# Side-chain replacements in a minibinder against a Bacillota flavin reductase

Target, a flavin reductase sequence from unclassified Bacillota: MKQIHLSELNVSSFSLFNYQWCLIGVAKNKVNAMTASWGSIGTLWNRPIATIYVRPSRYTHQLLESDSHFTLSFFSQQHRPVLNYLGSISGRERDKLKECGIPYHIDKGALYFDDAELIIKCKKIMTQPLDEKKIDEDIKRKMYPNGDIHTMIIGEVEEVWIKEK

Starting minibinder, 87 residues: MKLGLTDEEYDNAELRQIFEPHLGLSFEIPTKNGDFFLIVEEDDKIYVFFVNNEGKLKIIDFDKLDEEDRKKIKKIVKKGKKKVKNR

Predicted starting complex, target first:
Amino acid sequence: MKQIHLSELNVSSFSLFNYQWCLIGVAKNKVNAMTASWGSIGTLWNRPIATIYVRPSRYTHQLLESDSHFTLSFFSQQHRPVLNYLGSISGRERDKLKECGIPYHIDKGALYFDDAELIIKCKKIMTQPLDEKKIDEDIKRKMYPNGDIHTMIIGEVEEVWIKEK
Amino acid sequence: MKLGLTDEEYDNAELRQIFEPHLGLSFEIPTKNGDFFLIVEEDDKIYVFFVNNEGKLKIIDFDKLDEEDRKKIKKIVKKGKKKVKNR
């Protein structure tokens, strides 16, 4: 992996999140990751940012209440089975990263996956539970029939790493 | 390849919450000693995992399973899709 300037990144946010998916990684209090396909990269408050969404029921939500940083690690489609596993099982009572054997390391409280194609390290700068009263009614009915409304989390981009070919 | 699951174990498959990042389905099938199989359907593809009570994960290729196991898994997925269809 090599570090690059953000301006060197030429990717579609739609491809990164909806099609490629990522692991949201945290490492301050517990080492944990969850699979996510929702998010964006962009600019807010004159800062480069990434936005993610996490349900309150997920262990990662609890960990992000106190963790100041998270990473977004994007993988090739060869990793789809592992991403489906990590998105389907909770790390609250089991060490799912050890179970799947995906190689990672921790540096300065951030979780880095060694086989990722792209890693974005973020400092959390805003957390906002989505207001269910302001969500389009058809979307709310489909996505939240049993509640568990996502929390939006915005991170300022501090590091961008790409896989060396 | 055979999974070694009994008919009772297949009948005990438990539908889990639909997880991000997709609106797919997952099912847990408990087996002996706290071991379990996890079946994930995403975009019409089926992923099979075996997790033992010591935390070891095995990823099993659905397409290489015996026809009987494939049929039973597809039946579980079809039933689960019906349960969520009109939410």

The binder's loop at 19–23 lies against target W21, S37, R55 and M143, while its sheet covers the target helix bearing P81, N84 and Y85. All structures and outcomes here come from modelling, without experimental testing. Each step modifies the incumbent, the best design so far.

## Step 1: E20N and H22Y

Binder E20 forms a salt bridge with target R55 and a hydrogen bond to H150; binder H22 contacts target W21 and N84. The predicted call is much weaker binding. No reliable pose emerges. Losing the charge or enlarging residue 22 could be responsible.

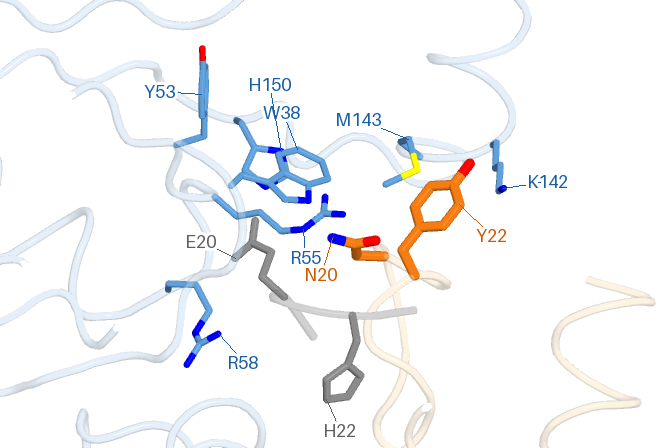
E20N and H22Y overlaid on the earlier pose near target R55 and H150, with old side chains gray, new ones orange and target residues blue. Here and below, any dashes link polar atoms that lie close in one sampled model; the description keeps to bonds found in a majority of the models.

## Step 2: F19Y and E28Q

Binder loop residue F19 rests on target G87, while strand residue E28 has no stable partner. Versus the incumbent, the variant is predicted to bind far worse. Its placement is uncertain, and the effects of the added hydroxyl and lost charge cannot be separated.

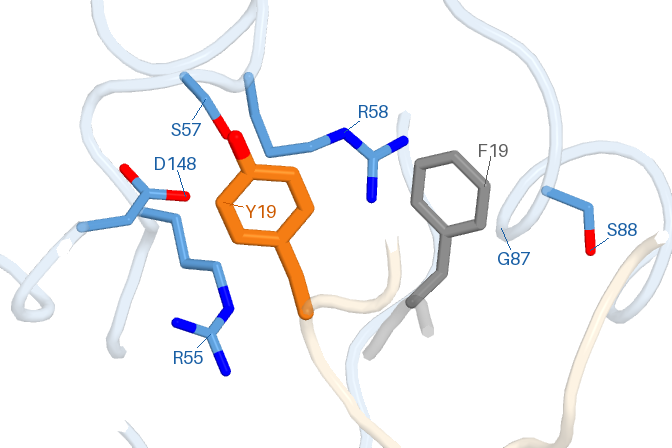
F19Y overlaid on the earlier pose near target R55, G87 and S88.

## Step 3: F49L and I59A

Binder F49 and I59, on adjacent strands, meet target P81, and F49 also meets Y85. Incorporating both replacements is expected to cut affinity sharply. The model cannot place the variant, perhaps because smaller side chains leave this hydrophobic patch poorly covered.

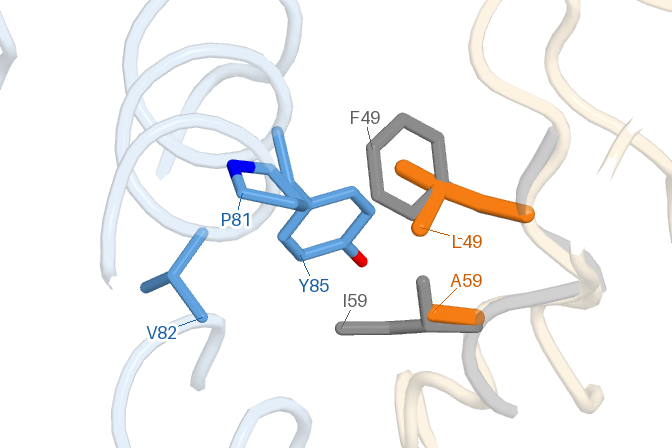
F49L and I59A overlaid on the earlier pose beside target P81, V82 and Y85.

## Step 4: R16F

Binder R16, on the first strand, only grazes target S88. When phenylalanine is introduced, predicted binding improves. F16 lies against target I89, S90 and G91, and binder S26 and E28 gain hydrogen bonds to that loop's backbone. A flat, uncharged ring probably suits the loop better than arginine, given nearby target R92 and R94. R16F joins the incumbent.

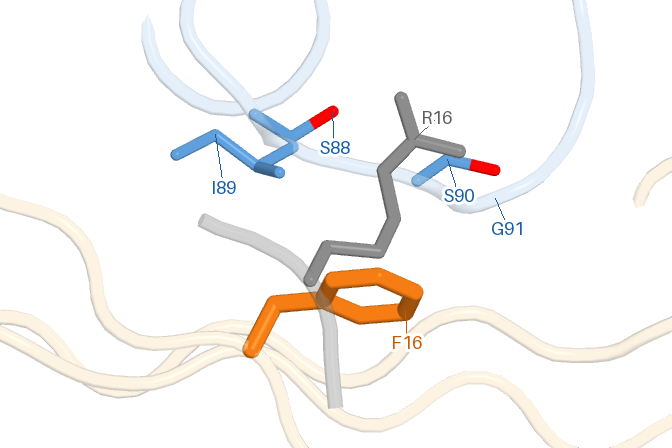
R16F beside target S88, I89, S90 and G91.

## Step 5: L57M

Binder strand residue L57 nestles against target Y85, E99 and C100. The model indicates severely impaired binding. No dependable pose results, and the contacts do not explain why so conservative a replacement costs so much.

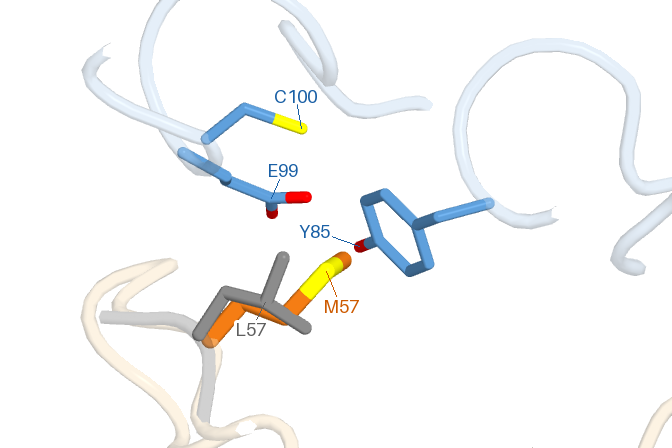
L57M overlaid on the earlier pose beside target Y85, E99 and C100.

## Step 6: F36Y, Y47F and V51A

In the binder's sheet, F36 contacts target R92 and R94, Y47 covers R80, P81 and N84, and V51 touches Y85. The prediction flags a large affinity loss. Without a credible pose, a moved hydroxyl and reduced packing on target Y85 both remain possible causes.

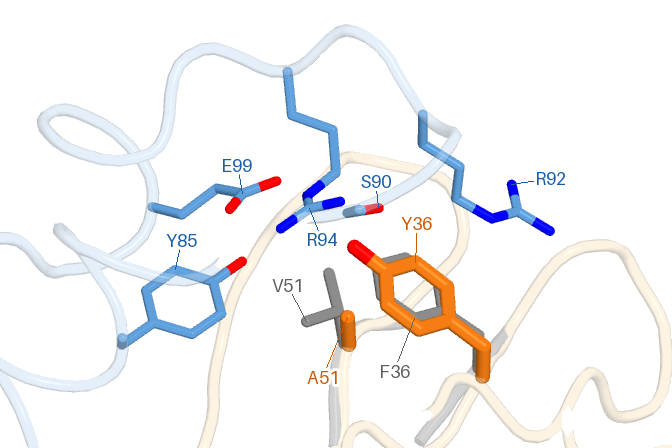
F36Y and V51A overlaid on the earlier pose near target Y85, R92 and R94.

## Step 7: F19Y and L57M

Binder F19 now lies against target M143 and P145, and binder L57 against target Y85, E99 and C100. The predicted call is much reduced binding. The pose is again unresolved, so F19Y does not offset L57M in this background.

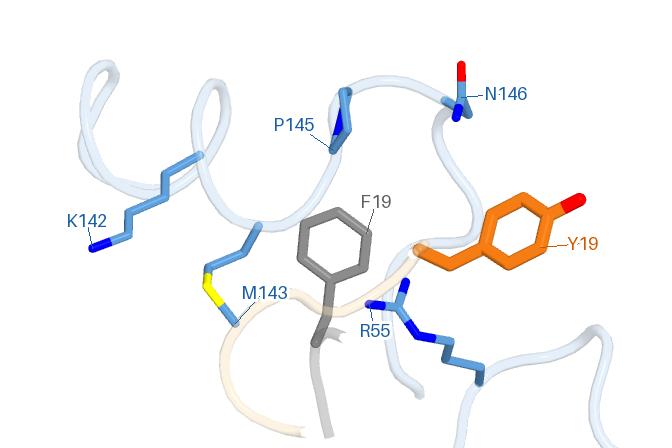
F19Y overlaid on the earlier pose near target K142, M143 and P145.

## Step 8: E20P, E28Y and L38F

Binder E20 pairs with target R55 and R58, binder E28 with target R92, and binder L38 touches target Y85. Against the incumbent, modelled binding is far worse. No trustworthy pose emerges. Removing acids from an arginine-rich surface is a plausible cause, as are proline's rigidity and the added bulk.

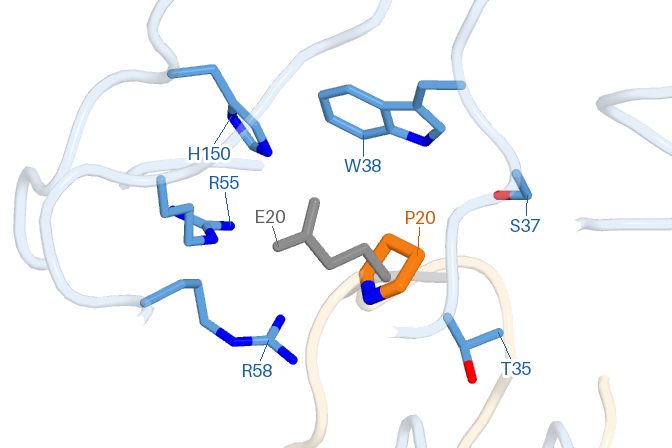
E20P overlaid on the earlier pose near target R55, R58 and H150.

## Step 9: G34D, L38M and Y47I

Binder G34 brushes target R92, L38 meets target Y85, and Y47 spans target R80, P81 and N84. Incorporating these replacements is predicted to lower affinity greatly. The variant has no settled placement; losing glycine's flexibility or tyrosine's broad ring might contribute.

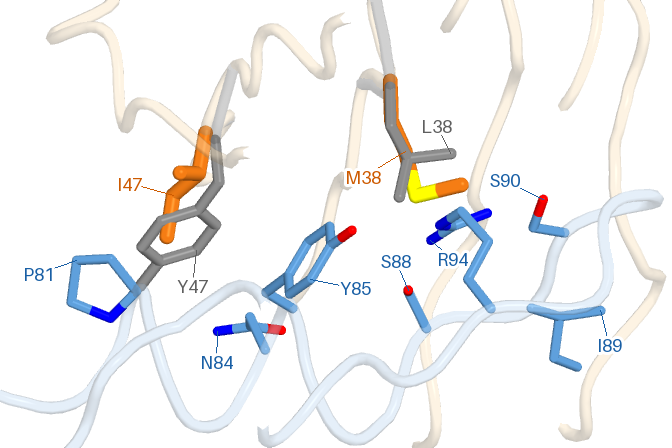
L38M and Y47I overlaid on the earlier pose near target P81, N84 and Y85.

## Step 10: F19Y, L23F and L57M

Binder F19 touches target M143 and P145, binder L23 touches target M143, and binder L57 sits on target Y85, E99 and C100. When all three replacements are introduced, predicted binding improves.

Y19 keeps target P145, F23 reaches K142 as well as M143, and M57 retains leucine's partners, with a backbone hydrogen bond to E99. Binder H22 loses its hydrogen bond to target N84. Only L23F distinguishes this variant from step 7, so it makes the difference in this background, probably by covering more of the lysine and methionine chains. All three are carried forward.

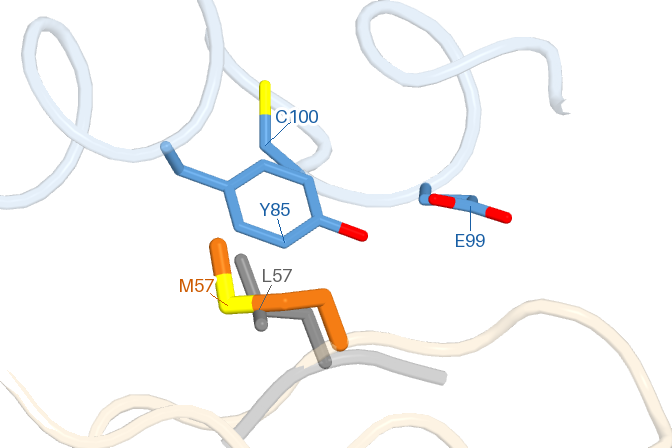
L57M beside target Y85, E99 and C100.

## Step 11: L38A and V40I

On the binder's third strand, L38 contacts target Y85 and V40 contacts target N84. The model indicates essentially unaltered binding. Neither new residue holds a steady contact, but binder H22 regains target N84 and binder E28 pairs with target R94, which may compensate. The incumbent stays.

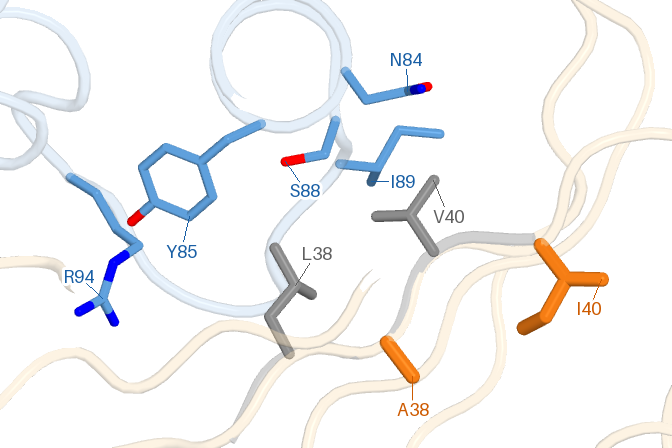
L38A and V40I near target N84, Y85 and I89.

## Step 12: Y19K and E42D

Binder Y19 rests on target P145, while binder loop residue E42 touches target W21, pairs with R80 and hydrogen-bonds to N84. The prediction flags a steep affinity loss. The pose is unreliable. Lysine gives up ring packing and adds charge near a basic surface, while aspartate may fall short of target R80.

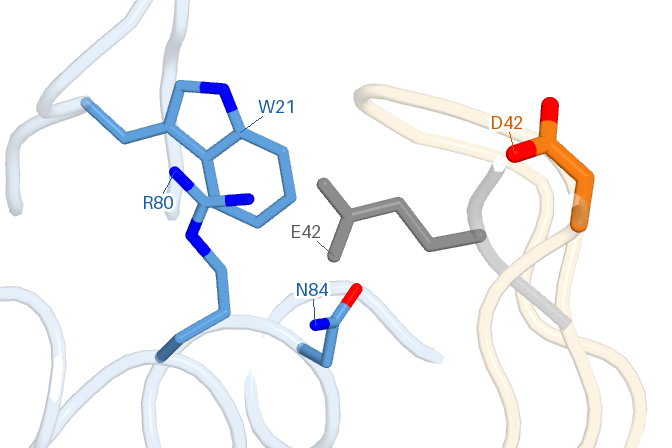
E42D near target W21, R80 and N84.

## Step 13: K64D and I76L

Neither binder K64, in a loop, nor I76, in a helix, steadily touches the target. The predicted call is enhanced binding. The new residues make no steady contact either. Binder H22 and E28 gain the same partners as in the neutral step 11, so contacts do not explain the gain. Both replacements enter the incumbent.

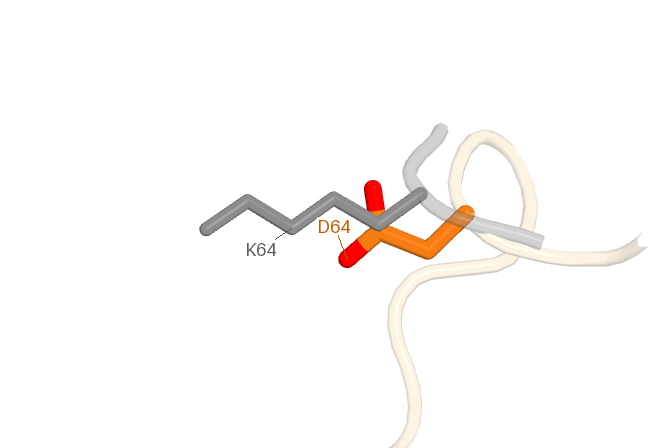
K64D, with no target residue close enough to be drawn.

## Step 14: S26L

Binder S26, on the second strand, makes only glancing contact with target I89. Versus the incumbent, S26L is predicted to bind far worse. Leucine reaches target S88 and I89, but binder F16 loses I89 and binder E28 loses S90 and R94. The larger side chain may displace its neighbours from the target loop.

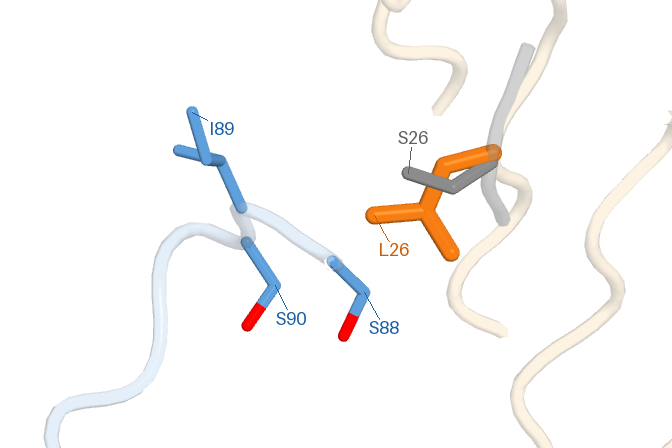
S26L beside target S88, I89 and S90.

## Step 15: F23V

Binder F23 lies against target K142 and M143. Incorporating valine is expected to reduce affinity greatly. V23 has no lasting target contact, suggesting that this position needs the reach and surface of a larger side chain, consistent with step 10.

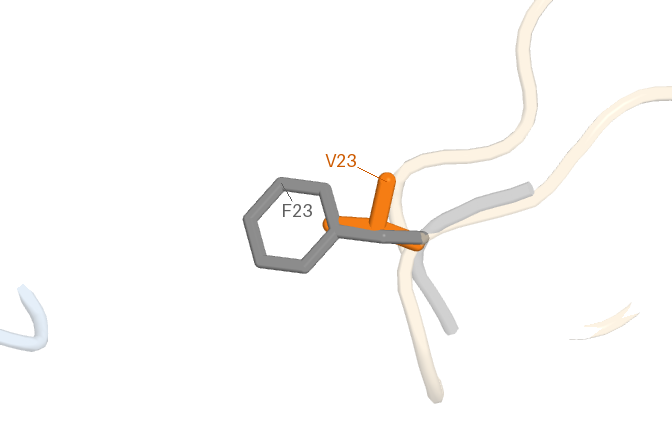
F23V with the old binder overlaid on the new pose and no target residue close enough to be drawn.

## Step 16: E20M and V51N

Binder E20 engages target R55 and H150, and binder V51 contacts target Y85 and E99. When both replacements are introduced, predicted binding declines sharply. No convincing pose remains. Methionine cannot form the salt bridge, and asparagine puts a polar group on a hydrophobic patch; either could matter.

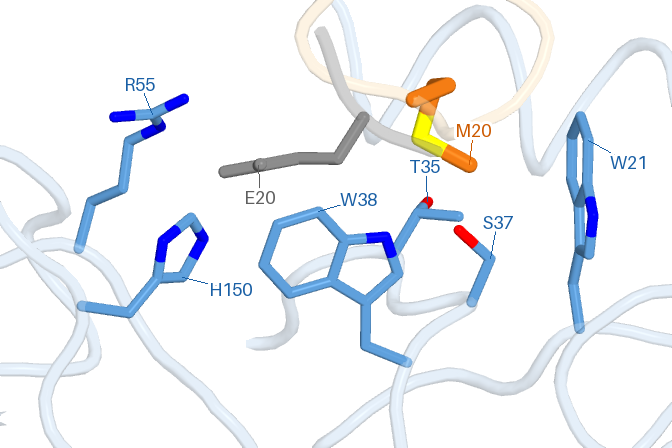
E20M near target R55, H150 and S37.

## Final design and target preferences

The best design, from step 13, carries R16F, F19Y, L23F, L57M, K64D and I76L: MKLGLTDEEYDNAELFQIYEPHFGLSFEIPTKNGDFFLIVEEDDKIYVFFVNNEGKMKIIDFDDLDEEDRKKIKKLVKKGKKKVKNR

Its interface is modelled with confidence, and it is predicted to bind far better than the start. The binder's third strand now presents D35, F37, I39 and E41 to the target, in place of F36, L38, V40 and E42, so contacts on this strand are less certain.

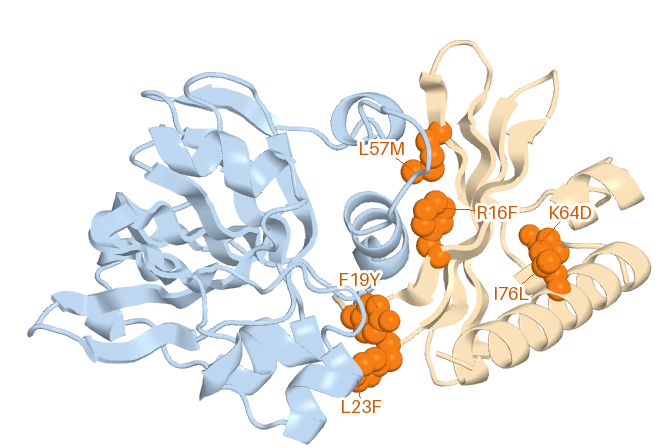
The final complex, with the target pale blue, the binder pale orange and side chains differing from the start as orange spheres.

The predictions favor phenylalanine at binder 16, against target I89 and S90, and at binder 23, against target K142 and M143. These preferences have the most direct support. They also favor keeping binder Y47, F49, V51, I59 and a hydrophobic residue 57 over target P81 and Y85, although M57 succeeds only alongside Y19 and F23.

In the final model, binder acids meet the target's arginines: E20 with R55, E41 with R80, and E28 and D35 with R94. Binder P21 and H22 cover target W21.

The predictions argue against leucine at binder 26 and valine at 23. Removing the acid at 20 or shrinking residues 49, 51 and 59 also looks unfavorable, though those replacements appear only in combinations.